A phenylalanine on a loop, close to several histidines and a pair of threonines, marks the site addressed here on damage-inducible protein DinB from Saprospirales. The binder is a helical minibinder of 72 residues. Every structure and binding outcome below comes from computation, not experiment.

Target sequence: MTLDSLLKDYVAYNYWANERIIHWLKTKPAEKITLYVASSFPSLRATLLHIWAAEDIWLHRLQQISPTEFLSNTFQGTDEELFERLLQNSESFKNFINRQSSDFFDLTIAYKHTTGKQYEQYSAEIIQHCMQHSTFHRGQIITIARNLEITDPPKTDYIEYVRLKHSNLL

Starting binder: NLKLSPVMEKLLAPFAKMSLKEFKKYMKKNRGKYSPEQREALLEYMEAVAKGASDKELEKLVERLEEVFFKE

Structure prediction before any mutation:
Amino acid sequence: MTLDSLLKDYVAYNYWANERIIHWLKTKPAEKITLYVASSFPSLRATLLHIWAAEDIWLHRLQQISPTEFLSNTFQGTDEELFERLLQNSESFKNFINRQSSDFFDLTIAYKHTTGKQYEQYSAEIIQHCMQHSTFHRGQIITIARNLEITDPPKTDYIEYVRLKHSNLL
Amino acid sequence: NLKLSPVMEKLLAPFAKMSLKEFKKYMKKNRGKYSPEQREALLEYMEAVAKGASDKELEKLVERLEEVFFKE
């Protein structure tokens, strides 16, 4: 297994996990999506918005575009639009990374933080950060949901994804 | 004179004309729009402004606001 094949697999996992979470939450009473629960972000909606905002900005930066806004602070659309946009972006992230040659994973990406500060990071580190970040917040979604008496989460373990993939069950 | 990035000017604009009392009432009503860290950082900034804090103190608080609103 190579670095590029592992990272390509990781972004495919991320899309699979986001898809399972979103499809699950769409089966729940709509009013619970916006209810306040004390956490890093104050609701299921706010946590999903943060996942999308981070995946969006990092995907732009991997394409050498430095956005001047962060979606977490500016998005005012519906929950349904949020669900759709997150999944579309997560799939675009997967497709972009899967198109890249091995050279891409050795690149250093220069980008400007939304506040204007300049940074330089390896493309592989950016991908790792974004995938780890989304995984962390999906864990919080599970806990927030339990606080809302939603106790039937899908499996989103990376090893579950791998098992399904190797069995041709994705 | 405190220098704010364009994005921070836009972020803080809604609060610029609020008294500390008005801000606290706003924040109680809008608790669900902000993370706990964002609410705490905004309150610290607004308290410092109300006390006439130095530009140097306000710069540190703005750096904290940047951290919690643009946690990328």

The starting binder is the first incumbent, the best design so far, to which edits are applied. Its Phe70 and terminal Glu72 both rest against that loop residue, the target's own Phe70.

## Trial 1

Changing binder Lys10 to Tyr, Phe70 to Thr and Glu72 to Ser is predicted to diminish binding sharply. In the incumbent, Lys10 and Glu72 form salt bridges with target Glu69 and Arg61, respectively, while binder Phe70 lies against target Phe70, His113, Thr114 and Thr115. Losing both charges and that ring is probably costly, though the variant cannot be placed reliably.

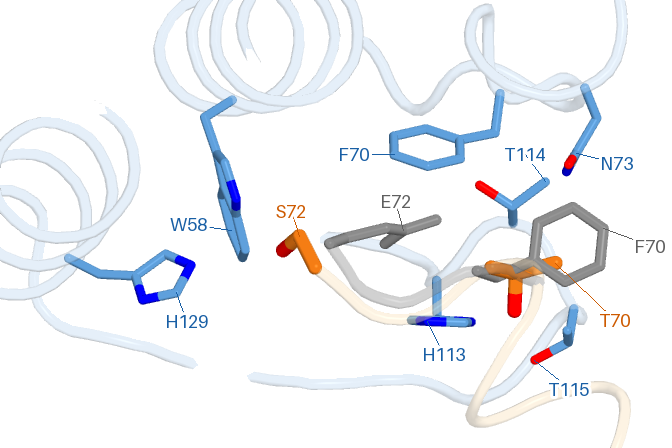
Glu72 to Ser and Phe70 to Thr overlaid on the incumbent's pose, with old side chains gray, new ones orange and target residues, including Phe70 and His113, blue. These views use one predicted model apiece and draw its polar contacts as dashes; the discussion ignores those that don't recur across predictions.

## Trial 2

With binder Gln38 to Leu and Phe70 to Tyr, computed binding goes far down. Gln38, in helix 3, only grazes target Asn73, whereas the helix 4 ring packs extensively. An added hydroxyl may fit poorly there, but no dependable pose emerges and neither edit is tested alone.

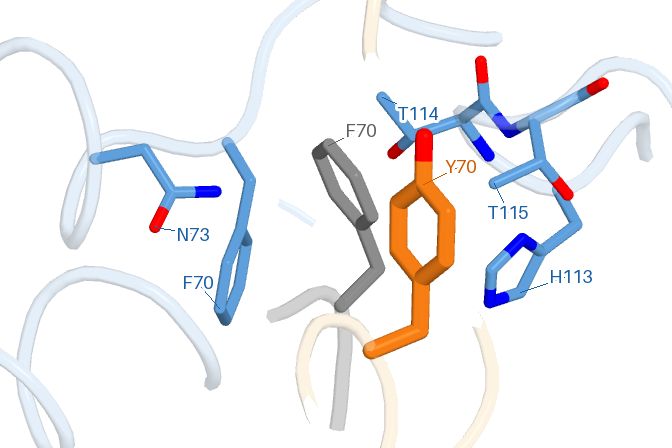
Phe70 to Tyr overlaid on the incumbent's pose, beside target Phe70, His113 and Thr114.

## Trial 3

The binder carrying Pro36 to Thr, Glu66 to Leu and Glu72 to Val is far inferior by the score. Its placement is uncertain, but valine cannot reproduce Glu72's salt bridge or any side-chain hydrogen bond to target His113 and Thr114. Replacing Glu66 may also disturb packing against target Thr115.

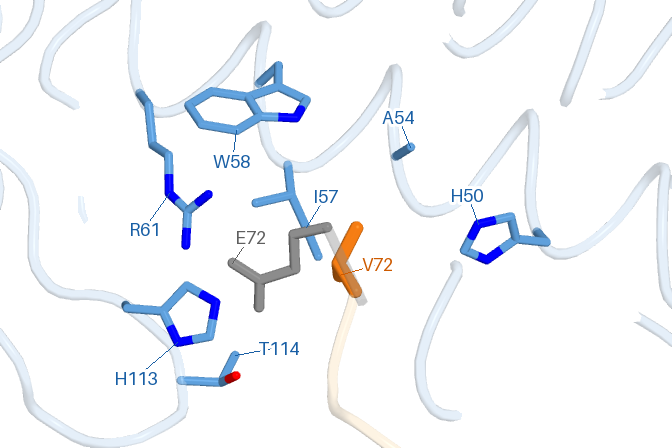
Glu72 to Val near target Ile57, Arg61 and His113.

## Trial 4

Binder Pro36 to Val and Phe69 to Pro send computed binding steeply down. The backbone of Phe69 hydrogen-bonds to target Asn73 in the incumbent. Proline lacks an amide hydrogen and could distort the end of helix 4, although there is no trustworthy pose to confirm this.

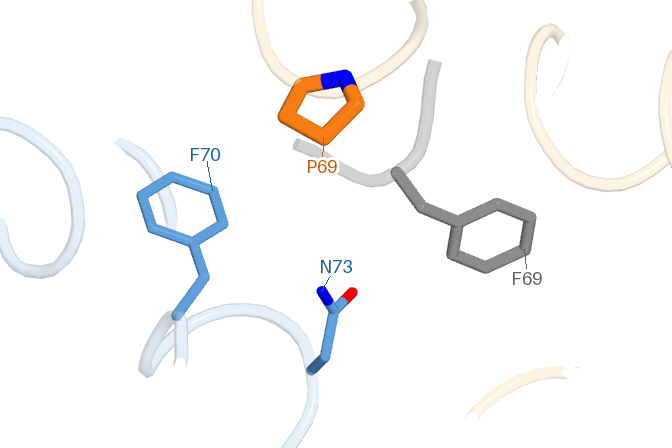
Phe69 to Pro overlaid on the incumbent's pose, near target Phe70 and Asn73.

## Trial 5

Editing binder Ser35 to Arg, Glu37 to Met and Glu66 to His is predicted to diminish binding greatly. Loop residue Ser35 sits against target Phe41, Glu37 skims target Ser40, and Glu66 meets target Thr115. Arginine may crowd the loop, but the variant's docking is unresolved.

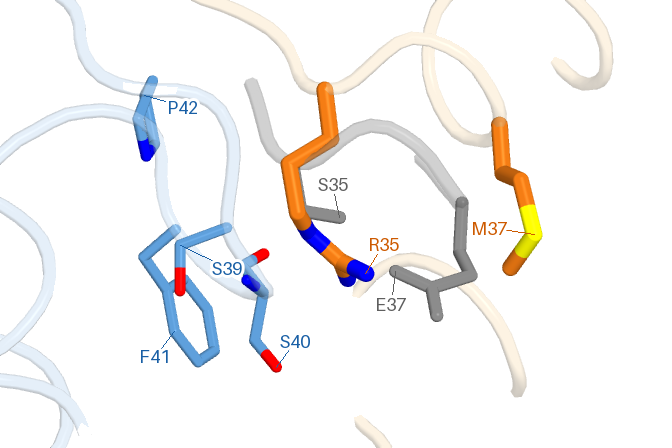
Ser35 to Arg and Glu37 to Met beside target Ser40 and Phe41.

## Trial 6

After binder Lys71 to Ile and Glu72 to Asp, computed binding goes down. Lys71 has only glancing contact with target His50 and Phe70. Aspartate keeps the terminal residue's charge with less reach, but without a reliable pose the cause remains open.

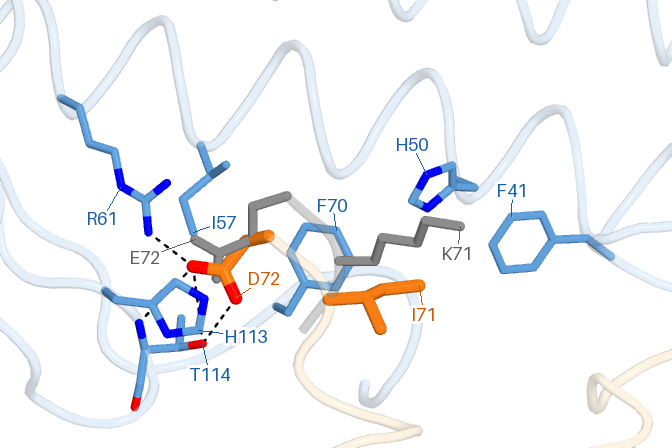
Lys71 to Ile and Glu72 to Asp near target His50, Arg61 and Phe70.

## Trial 7

Binder Val7 to Ala with Glu66 to Tyr is markedly inferior by the score. Both original residues touch target Thr115, and Val7, in helix 1, also meets target Thr114. Shrinking one while enlarging the other may spoil their joint fit, though no convincing complex is modelled.

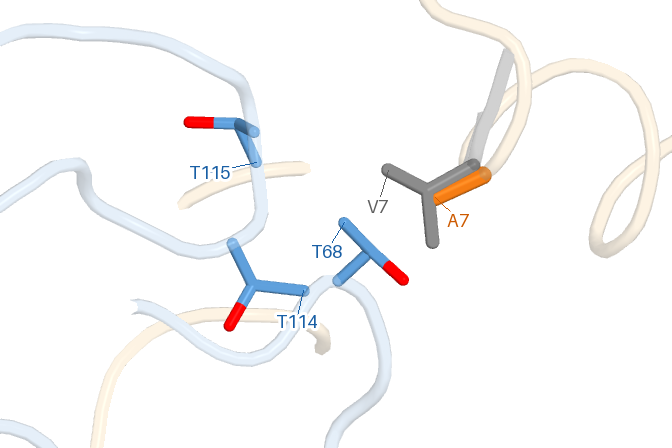
Val7 to Ala overlaid on the incumbent's pose, near target Thr114 and Thr115.

## Trial 8

Binder Pro36 to Leu, Arg39 to Gln and Glu72 to Asp leave computed binding essentially unchanged. Asp72 retains the salt bridge to target Arg61 and hydrogen bonds to target Trp58, His113 and His129, but loses the bond to Thr114. The shorter acid appears tolerable here, casting suspicion on Ile71 in trial 6. The starting design remains the incumbent.

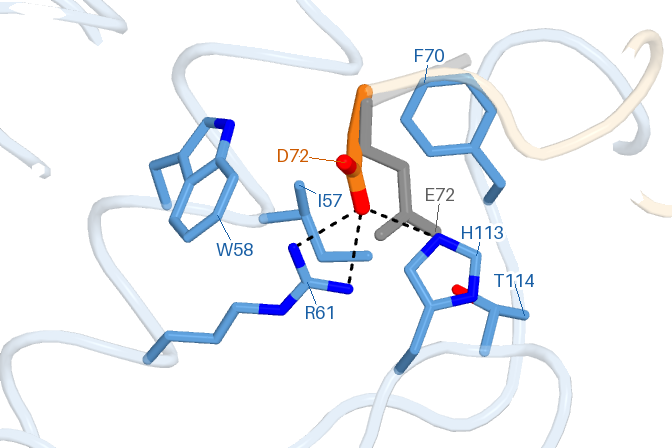
Glu72 to Asp beside target Trp58, Arg61 and His113.

## Trial 9

Changing binder Val7 to Ala and Gly32 to Asn is predicted to boost binding, and both edits are carried forward. Where glycine hardly reached the target from helix 2, Asn32 rests on target Tyr36 and hydrogen-bonds to the target's Thr34 backbone and, through its own backbone, to Ser43. Ala7 makes lighter contact than valine, while binder Leu11 gains packing against target Asn73. The added contacts plausibly outweigh the loss, but the edits are not separated.

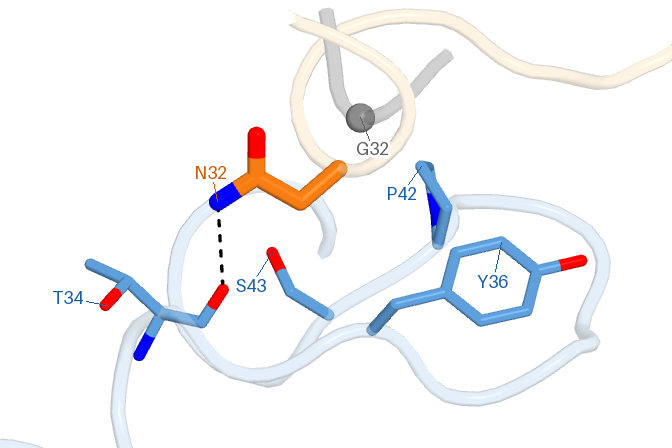
Gly32 to Asn near target Thr34, Tyr36 and Ser43.

## Trial 10

Binder Pro6 to Val and Glu72 to Tyr give a design far inferior to the new incumbent by the score. Pro6 has no persistent target contact, whereas replacing Glu72 removes the salt bridge to target Arg61. No credible pose shows anything compensating in this sequence.

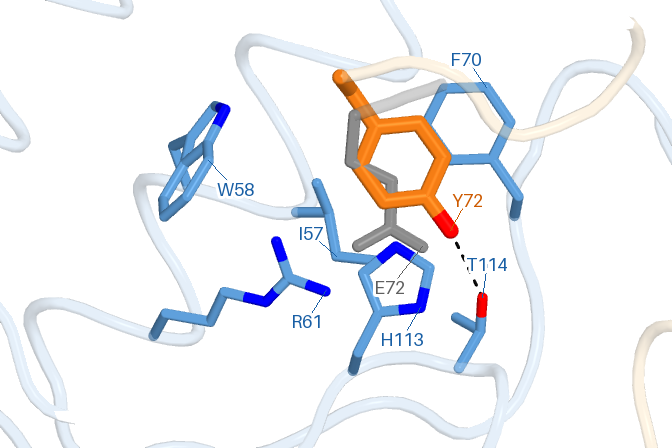
Glu72 to Tyr near target Ile57, Arg61 and Phe70.

## Trial 11

With binder Leu2 to Ile, Glu66 to Gln and Glu72 to Tyr, computed binding goes sharply down. Leu2 makes no steady contact, and glutamine is similar in size to the glutamate beside target Thr115. Uncompensated loss of the terminal acid is again plausible, though the pose is undetermined.

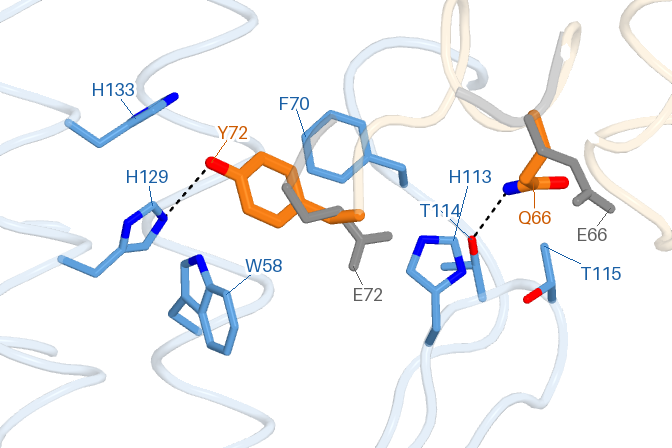
Glu72 to Tyr and Glu66 to Gln near target Phe70, His113 and Thr115.

## Trial 12

Binder Asn32 to Arg, Ser35 to Thr and Phe69 to Tyr are predicted to diminish binding severely. Long, charged arginine may be unable to match Asn32's fit near target Thr34 and Tyr36. The other edits could interfere near target Phe41 and Asn73, and no reliable model distinguishes these possibilities.

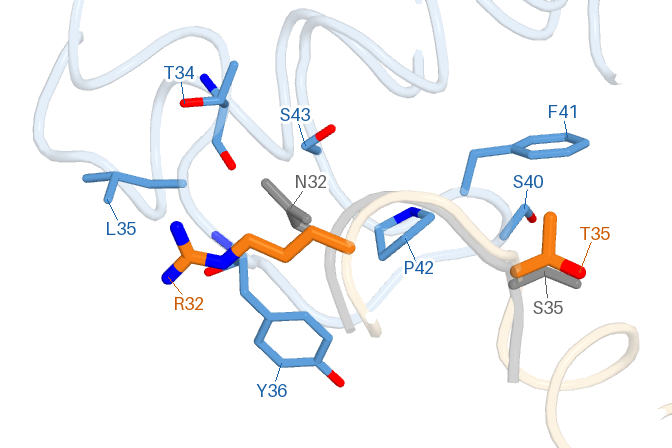
Asn32 to Arg and Ser35 to Thr overlaid on the incumbent's pose, beside target Tyr36 and Phe41.

## Trial 13

Combining binder Pro6 to Val, Leu11 to Phe, Glu66 to Gln and Lys71 to Asn proves superior by the score, and all four enter the incumbent. Val6 now meets target Thr68, and Phe11 preserves packing against target Asn73. Gln66, whose amide can both donate and accept, hydrogen-bonds to target Thr114, while the Asn71 backbone bonds to target His50 and His133. Binder Ser5 and Lys10 gain bonds to target Thr114 and Thr68, respectively. Together these gains seem to outweigh the lost links from binder Asn32 to target Thr34 and from binder Phe69 to target Asn73.

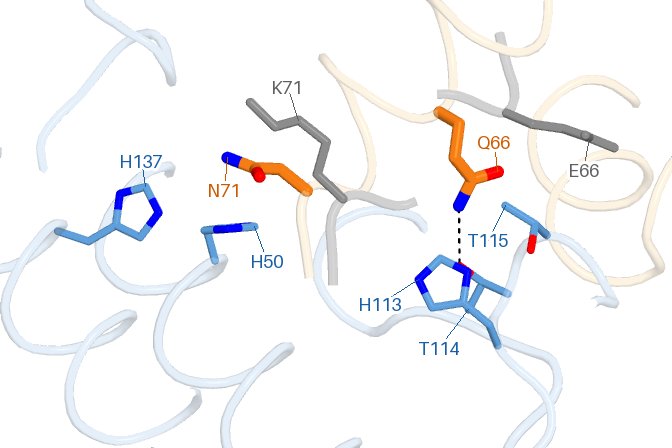
Glu66 to Gln and Lys71 to Asn near target His50, Thr114 and Thr115.

## Trial 14

On changing binder Ala7 to Leu and Ser35 to Thr, computed binding goes far down. Leu7 extends beyond target Thr114 to Ile57, Pro67, Thr68 and Glu69, and Thr35 presses against target Phe41 and Pro42. However, binder Lys10 loses its bond to target Thr68, and binder Pro36 leaves target Ala38. The extra bulk may shift the binder unfavorably, though the contacts alone do not explain so large a drop.

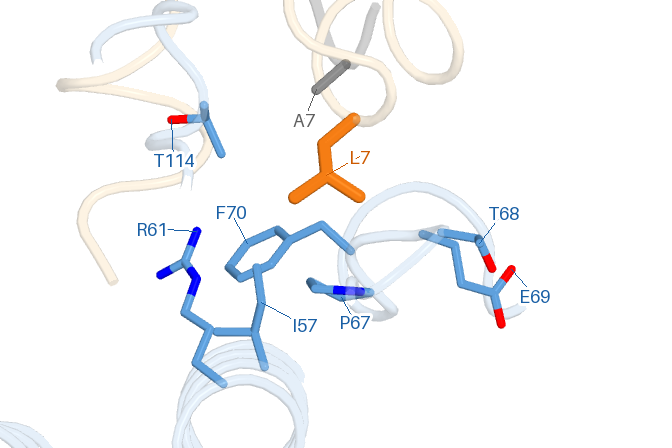
Ala7 to Leu among target Ile57, Thr68, Glu69 and Thr114.

## Trial 15

Binder Leu2 to Ile, Glu44 to Ala and Glu72 to Tyr are predicted to boost binding, and all three are kept. Positions 2 and 44 have no lasting target contact before or after. Tyr72 gives up the salt bridge and lies against target Ala53, Ala54, Ile57 and Phe70, a nonpolar surface suited to its ring. It also hydrogen-bonds to target Ser72 and the Leu71 backbone, while binder Ala7 and Met8 gain contact with target Phe70.

The contrast with trials 10 and 11 suggests that tyrosine depends on its context. Both lacked binder Phe11, Ala44 and Asn71, but which difference matters is unknown.

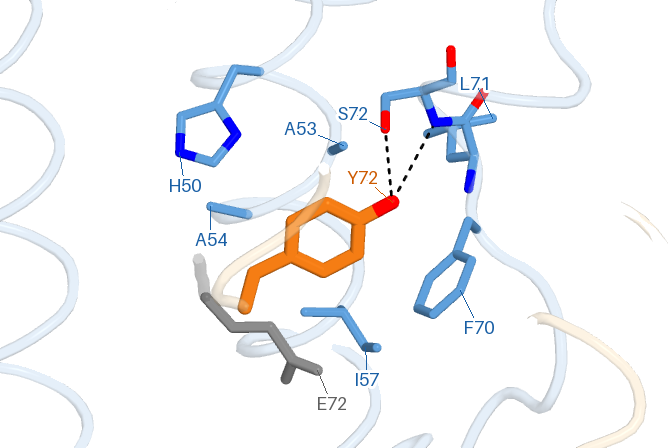
Glu72 to Tyr beside target Ala53, Ala54, Ile57, Phe70 and Ser72.

## Trial 16

Binder Asn32 to Met with Val68 to Tyr is much inferior by the score. Asn32 rests on target Tyr36, while Val68, in helix 4, just brushes target Ser40 and Phe41. Either larger side chain might crowd this loop, but the variant has no dependable pose.

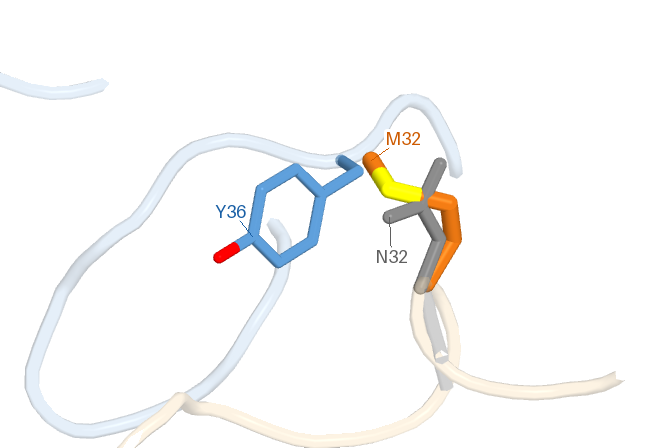
Asn32 to Met overlaid on the incumbent's pose, beside target Tyr36.

## The resulting design

The trial 15 design is the overall best, far superior to the start by the score and with a confidently predicted interface.

Final binder: NIKLSVAMEKFLAPFAKMSLKEFKKYMKKNRNKYSPEQREALLAYMEAVAKGASDKELEKLVERLQEVFFNY

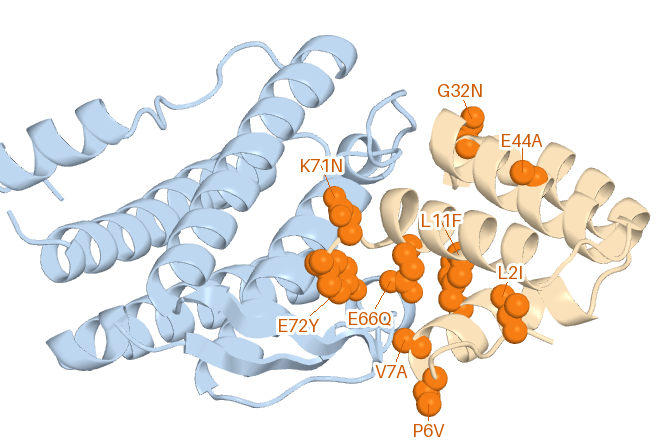
The final complex, with the target pale blue, the binder pale orange and side chains that differ from the start as orange spheres.

The predictions favor surrounding target Phe70, here with binder Ala7, Met8, Gln66, Phe70 and Tyr72. Binder position 72 suits either an acid paired with target Arg61 or, in the final context, a tyrosine that combines packing with hydrogen bonds. Ser5 and Gln66 supply polar partners for target Thr114, and Lys10 offers a positive charge to target Glu69. Binder Phe11, Asn32 and Pro36 extend the packing to target Asn73, Tyr36 and Ala38, respectively.

Because every trial combines edits, the cautions are tentative. On the binder, the predictions favor keeping Phe70 and small residues at 7 and 35, and avoiding long side chains at 32, proline at 69, and serine or valine at 72.